Designing a nanobody against an antitoxin-like protein

The target is an antitoxin Xre/MbcA/ParS-like toxin-binding domain-containing protein from Gammaproteobacteria, or possibly one domain of it. Its site is a helical surface where alanines and larger hydrophobic side chains lie among charged and polar ones.

Target sequence: MTQKMNLEDRIALTRAIVGLLDSWGLGAAEQIALLALPEGTRPGAVRQYRQSTPFPESAQLMERIEHLIGIADALRTSYPHNAHMGNIWMNRVNHRFDNRTPLRAMLEDGLGGIIAVRTHLDCAYDWHISGSGAKPG

Starting nanobody (VHH, 114 residues): DVQLQESGGGLVQAGGSLRLSCAASGSISSFHVMGWWRQAPGKEREFVARIDSNGDTELADSVKGRFTISIDSAENTLALQMNRLKPEDTAVYYCFALRRRLYWGQGTQVTVSS

In silico complex, binder last:
């Protein structure tokens, strides 16, 4: 994070990120785990984040947010004709992630899982653009 | 590098309607989440509405049934249809969008007279 956001921007970003994760079908406990929110964070905190409470200030949290947005971008690029396909891909068992869904891999493997999913999507997209024809899958 | 610009604000009597638009410098369908916030004089900025890439919407309780958020792909704009306006809706309305980061518009004034 190269510049400190004011409170209003932090609240707006928090609400937008929860909205993104909601769109992937993640429940409160899964969002807490994926974002590495502080230990003791209860599922009720996610309701507050949807309203007017900003996420805690944390470099670890912001790093995860940046990668999660990158995954969202890569999914839109990989499936430009159907926005819903990104959600399907995230919830489909994939041999590249030890026969887990990409969402499960991220939840179980933490930041390393998030980076692995992003890297897979970025590499698959580059391969697709070069004319090799394979989509992430 | 993304620029958002609101339009459609103005003065309207209570019970009236306005349609706000937010134009984006890039493709509006590329944003993961878009929406509207507003700031009344002397108050904190508050959430109004959002729409995500699945088309799912959320509106603040204070505007449910009166406001509708939508994306106009042909015009490459985000829209907020505001009906049955009340003096309490008087505020500067800001467009926001999430892509690589959160982007804000400059705001458009809506004034509802009693």
């Amino acid at each position: 994070m190269t510049q400190k956001m004011n409170l209003e921007d932090r609240i707006a970003l928090t609400r937008a990120i929860v909205g993104l994760l909601d769109s992937w079908g993640l429940g409160a406990a899964e969002q807490i785990a994926l974002l590495a929110l502080p230990e003791g964070t209860r599922p009720g905190a996610v309701r507050q984040y949807r309203q007017s409470t900003p996420f805690p200030e944390s470099a670890q949290l912001m790093e995860r947010i940046e990668h999660l947005i990158g995954i969202a971008d890569a999914l839109r690029t990989s499936y430009p004709h159907n926005a819903h396909m990104g959600n399907i891909w995230m919830n489909r068992v994939n041999h590249r992630f030890d026969n887990r869904t990409p969402l499960r891999a991220m939840l179980e493997d933490g930041l390393g899982g998030i980076i692995a999913v992003r890297t897979h999507l970025d590499c698959a997209y580059d391969w697709h653009i070069s004319g090799s024809g394979a989509k992430p899958g | 590098d993304v620029q958002l610009q609101e339009s459609g604000g103005g003065l309207v009597q209570a019970g009236g309607s306005l349609r706000l638009s937010c134009a984006a410098s890039g493709s509006i369908s590329s944003f993961h989440v878009m929406g509207w916030w507003r700031q009344a004089p002397g108050k904190e900025r508050e959430f109004v509405a959002r729409i995500d890439s699945n088309g799912d919407t959320e509106l603040a309780d204070s505007v449910k049934g009166r406001f509708t958020i939508s994306i106009d792909s042909a015009e490459n704009t985000l829209a907020l249809q505001m009906n049955r306006l009340k003096p309490e809706d008087t505020a500067v309305y800001y467009c926001f969008a999430l892509r690589r980061r959160l982007y804000w518009g400059q705001g458009t004034q809506v004034t509802v007279s009693s």

Numbering runs sequentially along each chain and follows no antibody scheme. Residues belong to the binder unless marked as the target's. One part of the site spans target E8 to S23, and the other spans target I69 to N87. The starting design meets it with all three CDR loops and several framework residues.

Each trial edits the best design so far, called the parent, and is compared with it. All structures and outcomes are computed, and none has been confirmed by experiment.

1. What happens with R99L and R100L in CDR3? Prediction: the pair is expected to hurt. In the parent, R99 only grazes target I69 and D73, while R100 forms a salt bridge with target D73 despite lying near the like charge of target R118. With two leucines, the binder cannot be placed reliably. Losing positive charge beside the aspartate may contribute, and the parent stays.

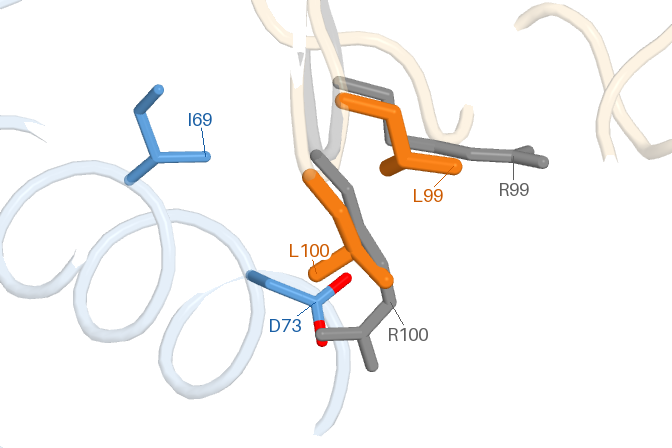
R99L and R100L are shown with target I69 and D73, with old side chains in gray, new ones in orange and target residues in blue. Here and below, any dashes link polar atoms that lie close in one sampled model; only those that persist from model to model count as bonds in the text.

2. How do H32Y in CDR1 and L102V in CDR3 fare? Prediction: they are expected to hurt badly. H32 rests against target A72 and D73 and hydrogen bonds to the latter, while L102 lies against target A12 and L13. The variant has no dependable pose. Tyrosine may be too bulky or valine too short, and neither is kept.

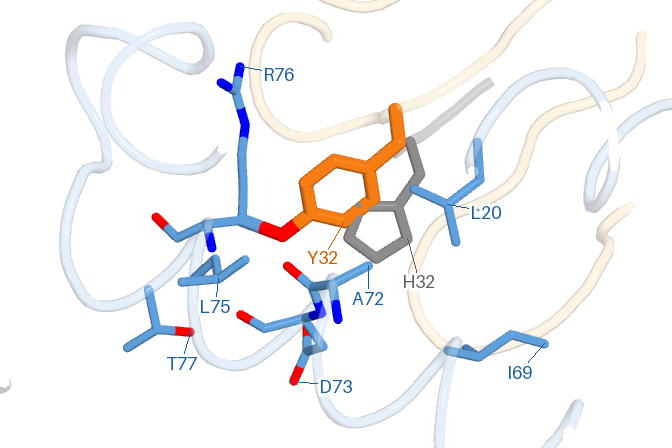
H32Y is shown among target L20, I69, A72, D73 and R76.

3. What follows from D52Q in CDR2 and L98Q in CDR3? Prediction: these edits are expected to hurt, so both are dropped. D52 sits against target S23 and L98 against target A16, but the variant's position is uncertain. A polar amide is plausibly a poorer partner than leucine for alanine's methyl group, although the longer, uncharged side chain at 52 could also matter.

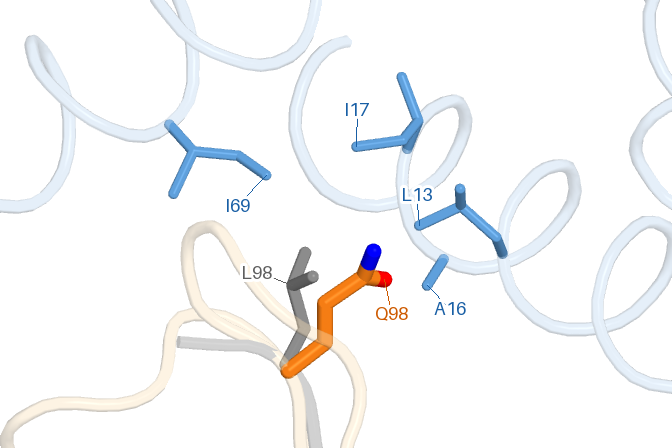
L98Q is overlaid on the parent's pose, with target L13, A16, I17 and I69.

4. What does S30R do in CDR1? Prediction: it is expected to help. Serine has no stable contact, whereas arginine forms a salt bridge with target D73 and a hydrogen bond with target T77. Its length and positive charge apparently let it engage partners beyond serine's reach. S30R joins the parent.

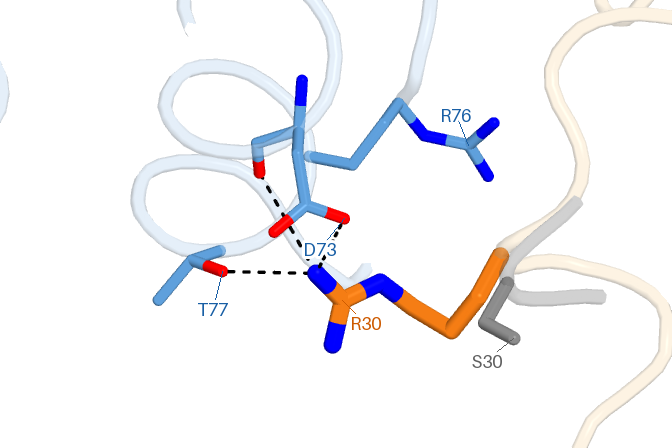
S30R is shown with target D73, R76 and T77.

5. What about R30Q in CDR1 with R50G in CDR2? Prediction: the combination is expected to hurt greatly. R30 pairs with target D73 and T77. Binder R50 forms a salt bridge with target D22 and hydrogen bonds to the backbone of target R15, though it lies near the positive charges of target R15 and target R50. The edits remove a charged anchor from each part of the site, which may explain why no clear pose emerges. Both arginines stay.

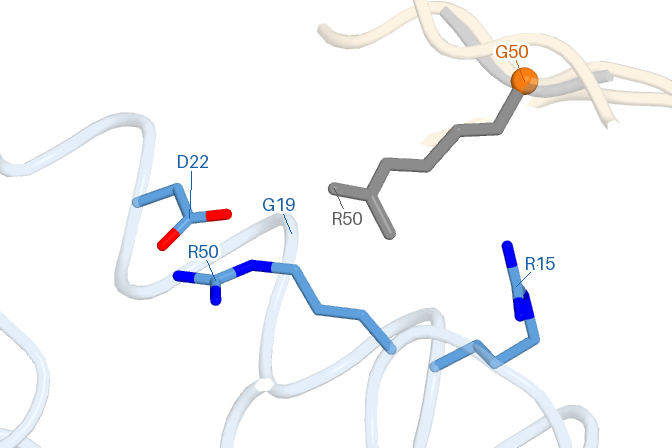
Binder R50G is overlaid on the parent's pose, with the target's R15, G19, D22 and R50.

6. How do S29N in CDR1 and R100N in CDR3 compare with the parent? Prediction: they are expected to make little difference. Residue 29 keeps its backbone hydrogen bond to target R76. N100 gives up the salt bridge with target D73 and merely brushes target I69, and framework R45 stops packing against target E8. The lost bridge seems dispensable here, perhaps because R30 also pairs with that aspartate. The parent is retained.

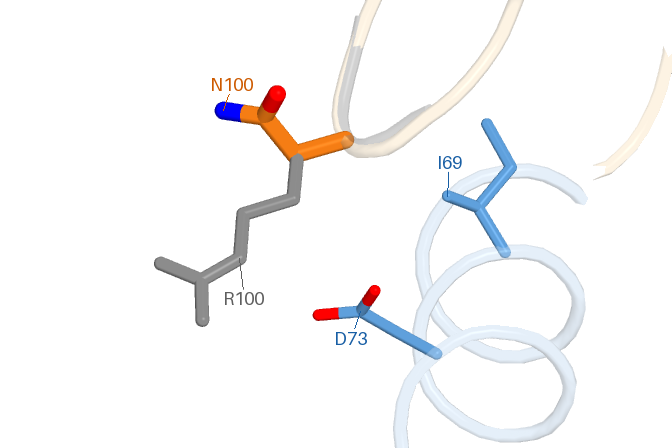
R100N is shown beside target I69 and D73.

7. What does S29D do alone? Prediction: it is expected neither to help nor to hurt. The hydrogen bond to target R76 survives, consistent with its use of the binder's backbone, and the new carboxylate adds no salt bridge. Elsewhere, R45 loses its packing and backbone hydrogen bond with target E8. The edit is not carried forward.

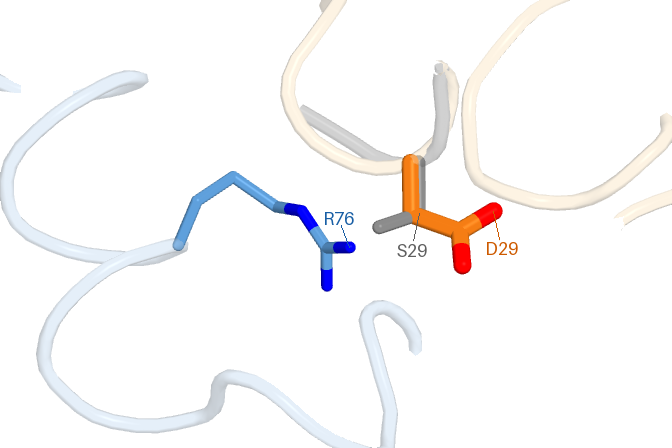
S29D is shown beside target R76.

8. What comes of S53Y in CDR2 and L102H in CDR3? Prediction: together they are expected to hurt severely. S53 only skims target A83, and L102 packs against target A12. The variant cannot be positioned with confidence and is discarded. Histidine may suit that nonpolar patch poorly, or tyrosine may crowd the other position.

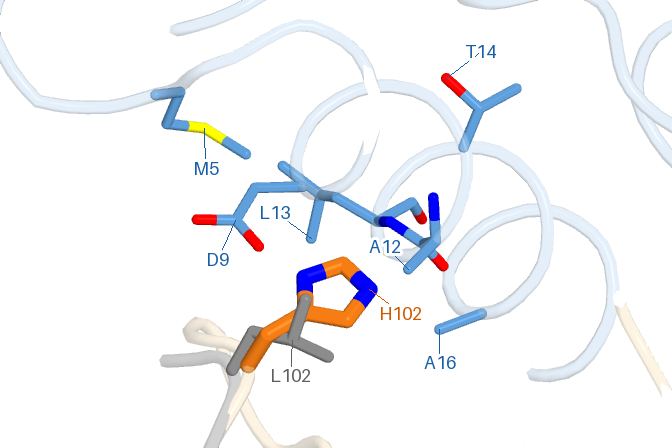
L102H is overlaid on the parent's pose, with target D9, A12, L13 and A16.

9. What is the effect of N54D and E58A in CDR2? Prediction: they are expected to hurt a great deal. N54 hydrogen bonds to target N87 and the backbone of target S23, while E58 forms a salt bridge with target R15. Aspartate lacks asparagine's hydrogen bond donor, and alanine has no charge. Either loss could explain the lack of a reliable pose, and the parent stands.

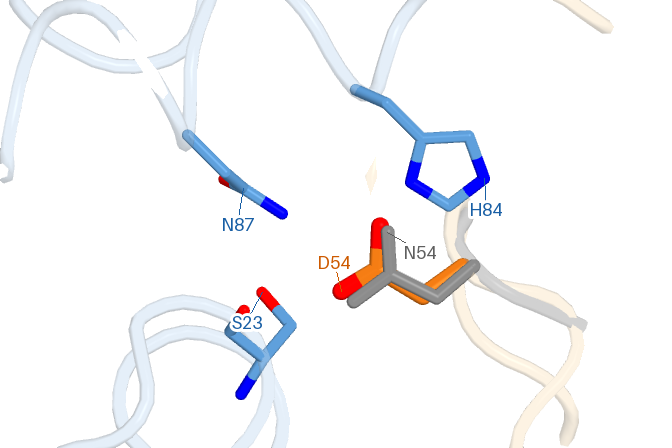
N54D is overlaid on the parent's pose, with target S23, H84 and N87.

10. What if N54D is paired with R30S? Prediction: this pairing is expected to hurt sharply. It removes the arginine that reaches target D73 and T77 and the amide that bonds to target S23 and N87, leaving the pose unresolved. R30S alone would only undo the more moderate gain of trial 4, so N54D probably adds a cost of its own. Neither edit is kept.

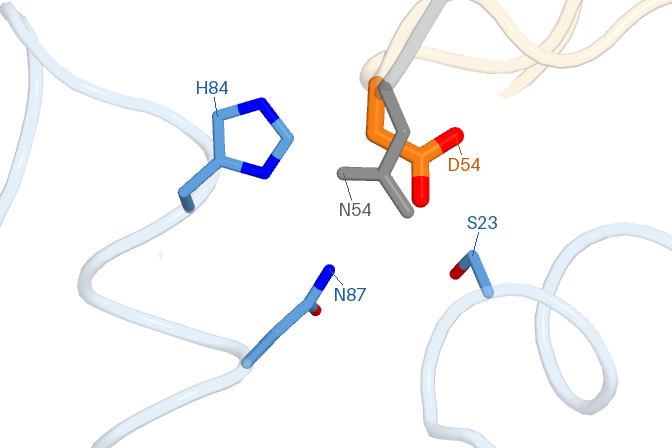
N54D is shown with target S23, H84 and N87.

11. How do V33I in CDR1 and R99Y in CDR3 fare? Prediction: they are expected to help greatly. V33 packs against target A16 in this parent, and the larger I33 lies against target G19. R99, by now in a salt bridge with target D73, becomes a tyrosine that lightly touches target I69 and D73. Isoleucine may fill the space over glycine, and tyrosine may ease crowding among positive charges, but their shares cannot be separated. Both join the parent.

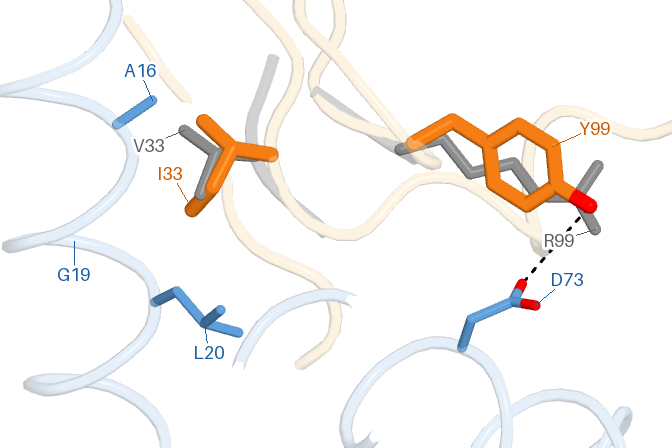
V33I and R99Y are shown with target A16, G19, L20 and D73.

12. What about S29T in CDR1 and E58I in CDR2? Prediction: the two are expected to hurt. T29 preserves the backbone bond to target R76, but I58 loses the salt bridge with target R15 and finds no lasting replacement. Framework W37 also loses its packing against target I11, and binder R50 its bridge to target D22. The missing charge at 58 is the likelier cause, though it is not tested alone. Both edits are dropped.

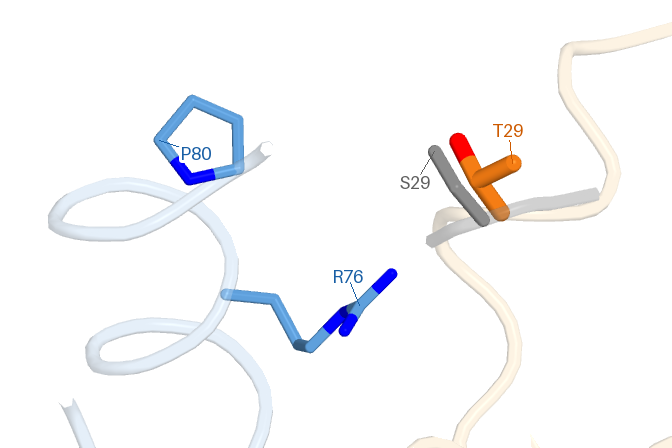
S29T is shown with target R76 and P80.

13. What follows from S29A and H32F in CDR1? Prediction: they are expected to hurt badly, and the parent stays. S29 bonds to target R76 through its backbone, which alanine could also do, while H32 fits against target A72 and D73. The variant yields no trustworthy pose. Together with trial 2, this suggests that a larger aromatic ring fits poorly at 32, although both trials include a second edit.

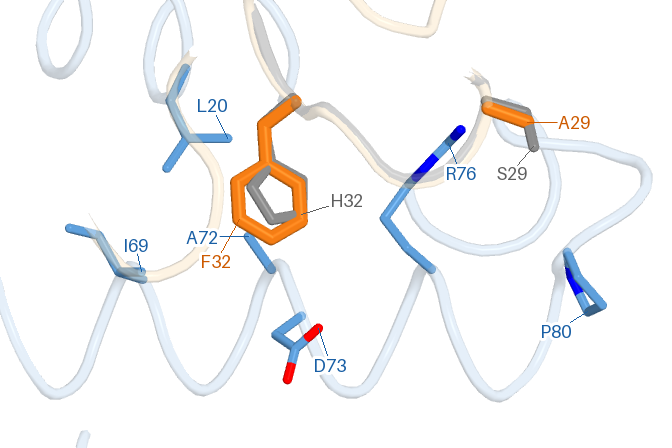
S29A and H32F are shown with target L20, A72, D73, R76 and P80.

14. What happens with H32S in CDR1 and Y99S in CDR3? Prediction: the serines are expected to hurt severely. S32 hydrogen bonds to target D73 but lacks histidine's packing against target A72 and D73, and S99 only grazes target M1, I69 and D73. L98 gains contact with target I69, yet I33, R50 and D52 lose their respective contacts with target G19, D22 and S23. Smaller side chains may let the binder shift on the site. Neither edit is adopted.

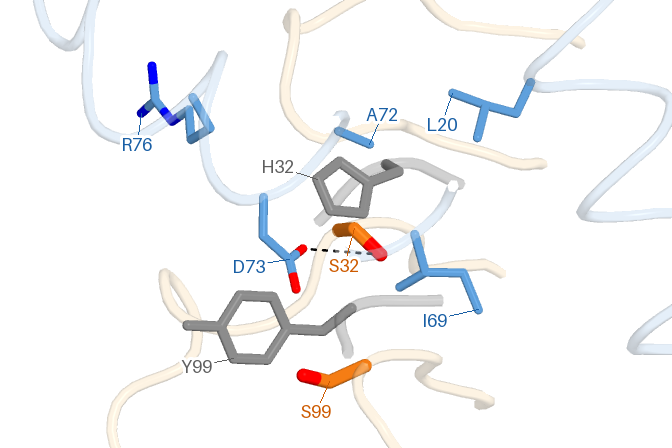
H32S and Y99S are shown with target L20, I69, A72, D73 and R76.

15. What does R30S do alone in the current parent? Prediction: it is expected to change little. Here R30 only brushes target R76, and serine does the same. The contacts seen in trial 4 are absent from this parent's model, suggesting that the arginine's value depends on its surroundings. R30 stays.

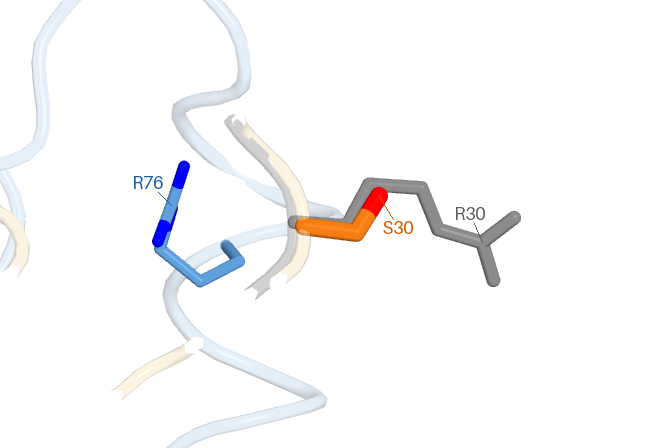
R30S is shown beside target R76.

16. What comes of S29N and M34T in CDR1? Prediction: the pair is expected to help. N29 keeps the backbone bond to target R76, and neither methionine nor threonine at 34 has a stable target contact. Nearby, R30 gains a hydrogen bond to the backbone of target D73. The edited residues' own contacts do not explain the gain, though a subtle reshaping of the loop might. Both edits are carried forward.

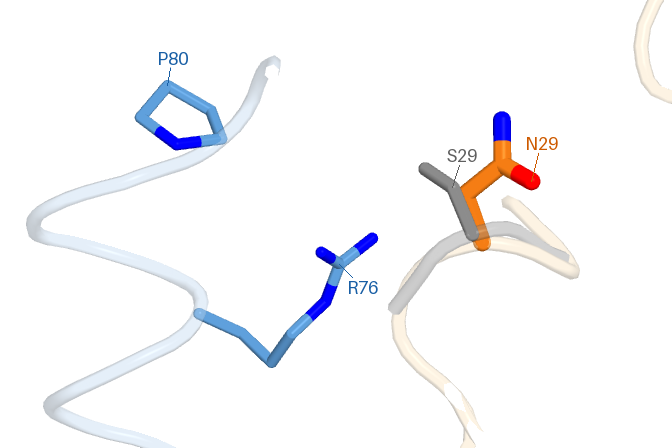
S29N is shown with target R76 and P80.

17. What is the effect of R50L in CDR2? Prediction: this edit is expected to hurt greatly. The salt bridge with target D22 and the hydrogen bond to the backbone of target R15 disappear. The binder takes a different pose, with L50 against target M85 and I88. As the only edit, it suggests that the arginine's polar contacts help set the binder's orientation, in keeping with trial 5. The parent is retained.

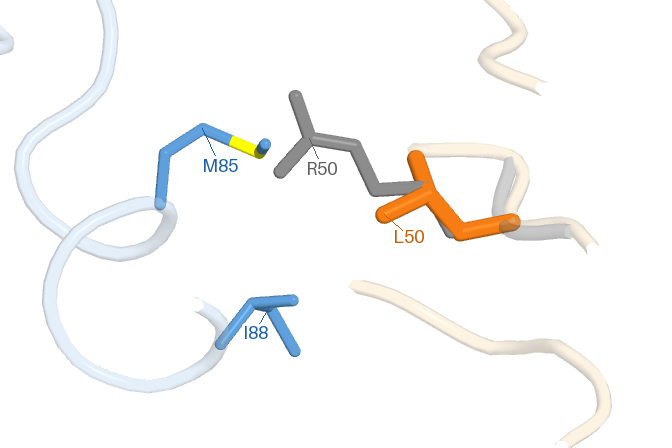
R50L is shown with target M85 and I88, with the parent overlaid on the variant's pose.

The best design overall comes from trial 16 and carries S29N, S30R, V33I, M34T and R99Y. It is predicted to be far better than the start, and its interface is modelled with confidence.

Final sequence: DVQLQESGGGLVQAGGSLRLSCAASGSINRFHITGWWRQAPGKEREFVARIDSNGDTELADSVKGRFTISIDSAENTLALQMNRLKPEDTAVYYCFALYRRLYWGQGTQVTVSS

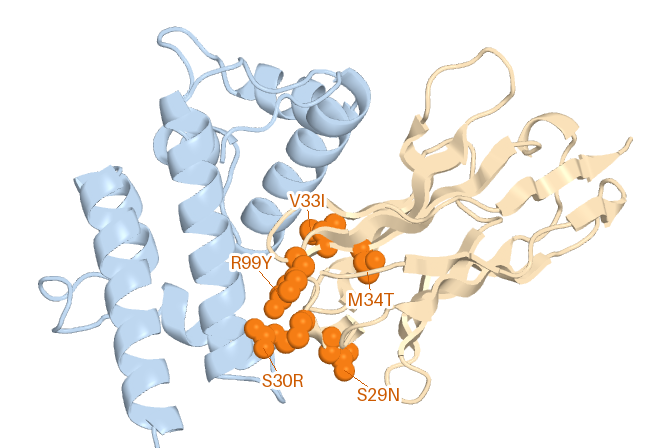
The final complex is shown with the target in pale blue, the binder in pale orange and side chains that differ from the start as orange spheres.

The predictions favor a binder that lays nonpolar side chains along target I11 to L20 and surrounds them with polar partners. I33, W37, L98, L102 and W104 supply that packing, with F47 against target R15. Arginine at 50, facing target D22, has the clearest support as an anchor. The models also favor glutamate at 58 for target R15 and asparagine at 54 for target S23 and N87, while the unedited R45 pairs with target E8.

Around target D73, the predictions favor histidine at 32, with arginine at 30 helping in some settings. Tyrosine at 99 is favored together with isoleucine at 33, and asparagine at 29 together with threonine at 34. Position 29 bonds through its backbone and accepts several side chains. Avoid replacing binder R50 with a nonpolar residue. On the less direct evidence of paired edits, also avoid larger rings or serine at 32, aspartate at 54, nonpolar residues at 58, leucines at both 99 and 100, and shorter or polar replacements for the leucines at 98 and 102.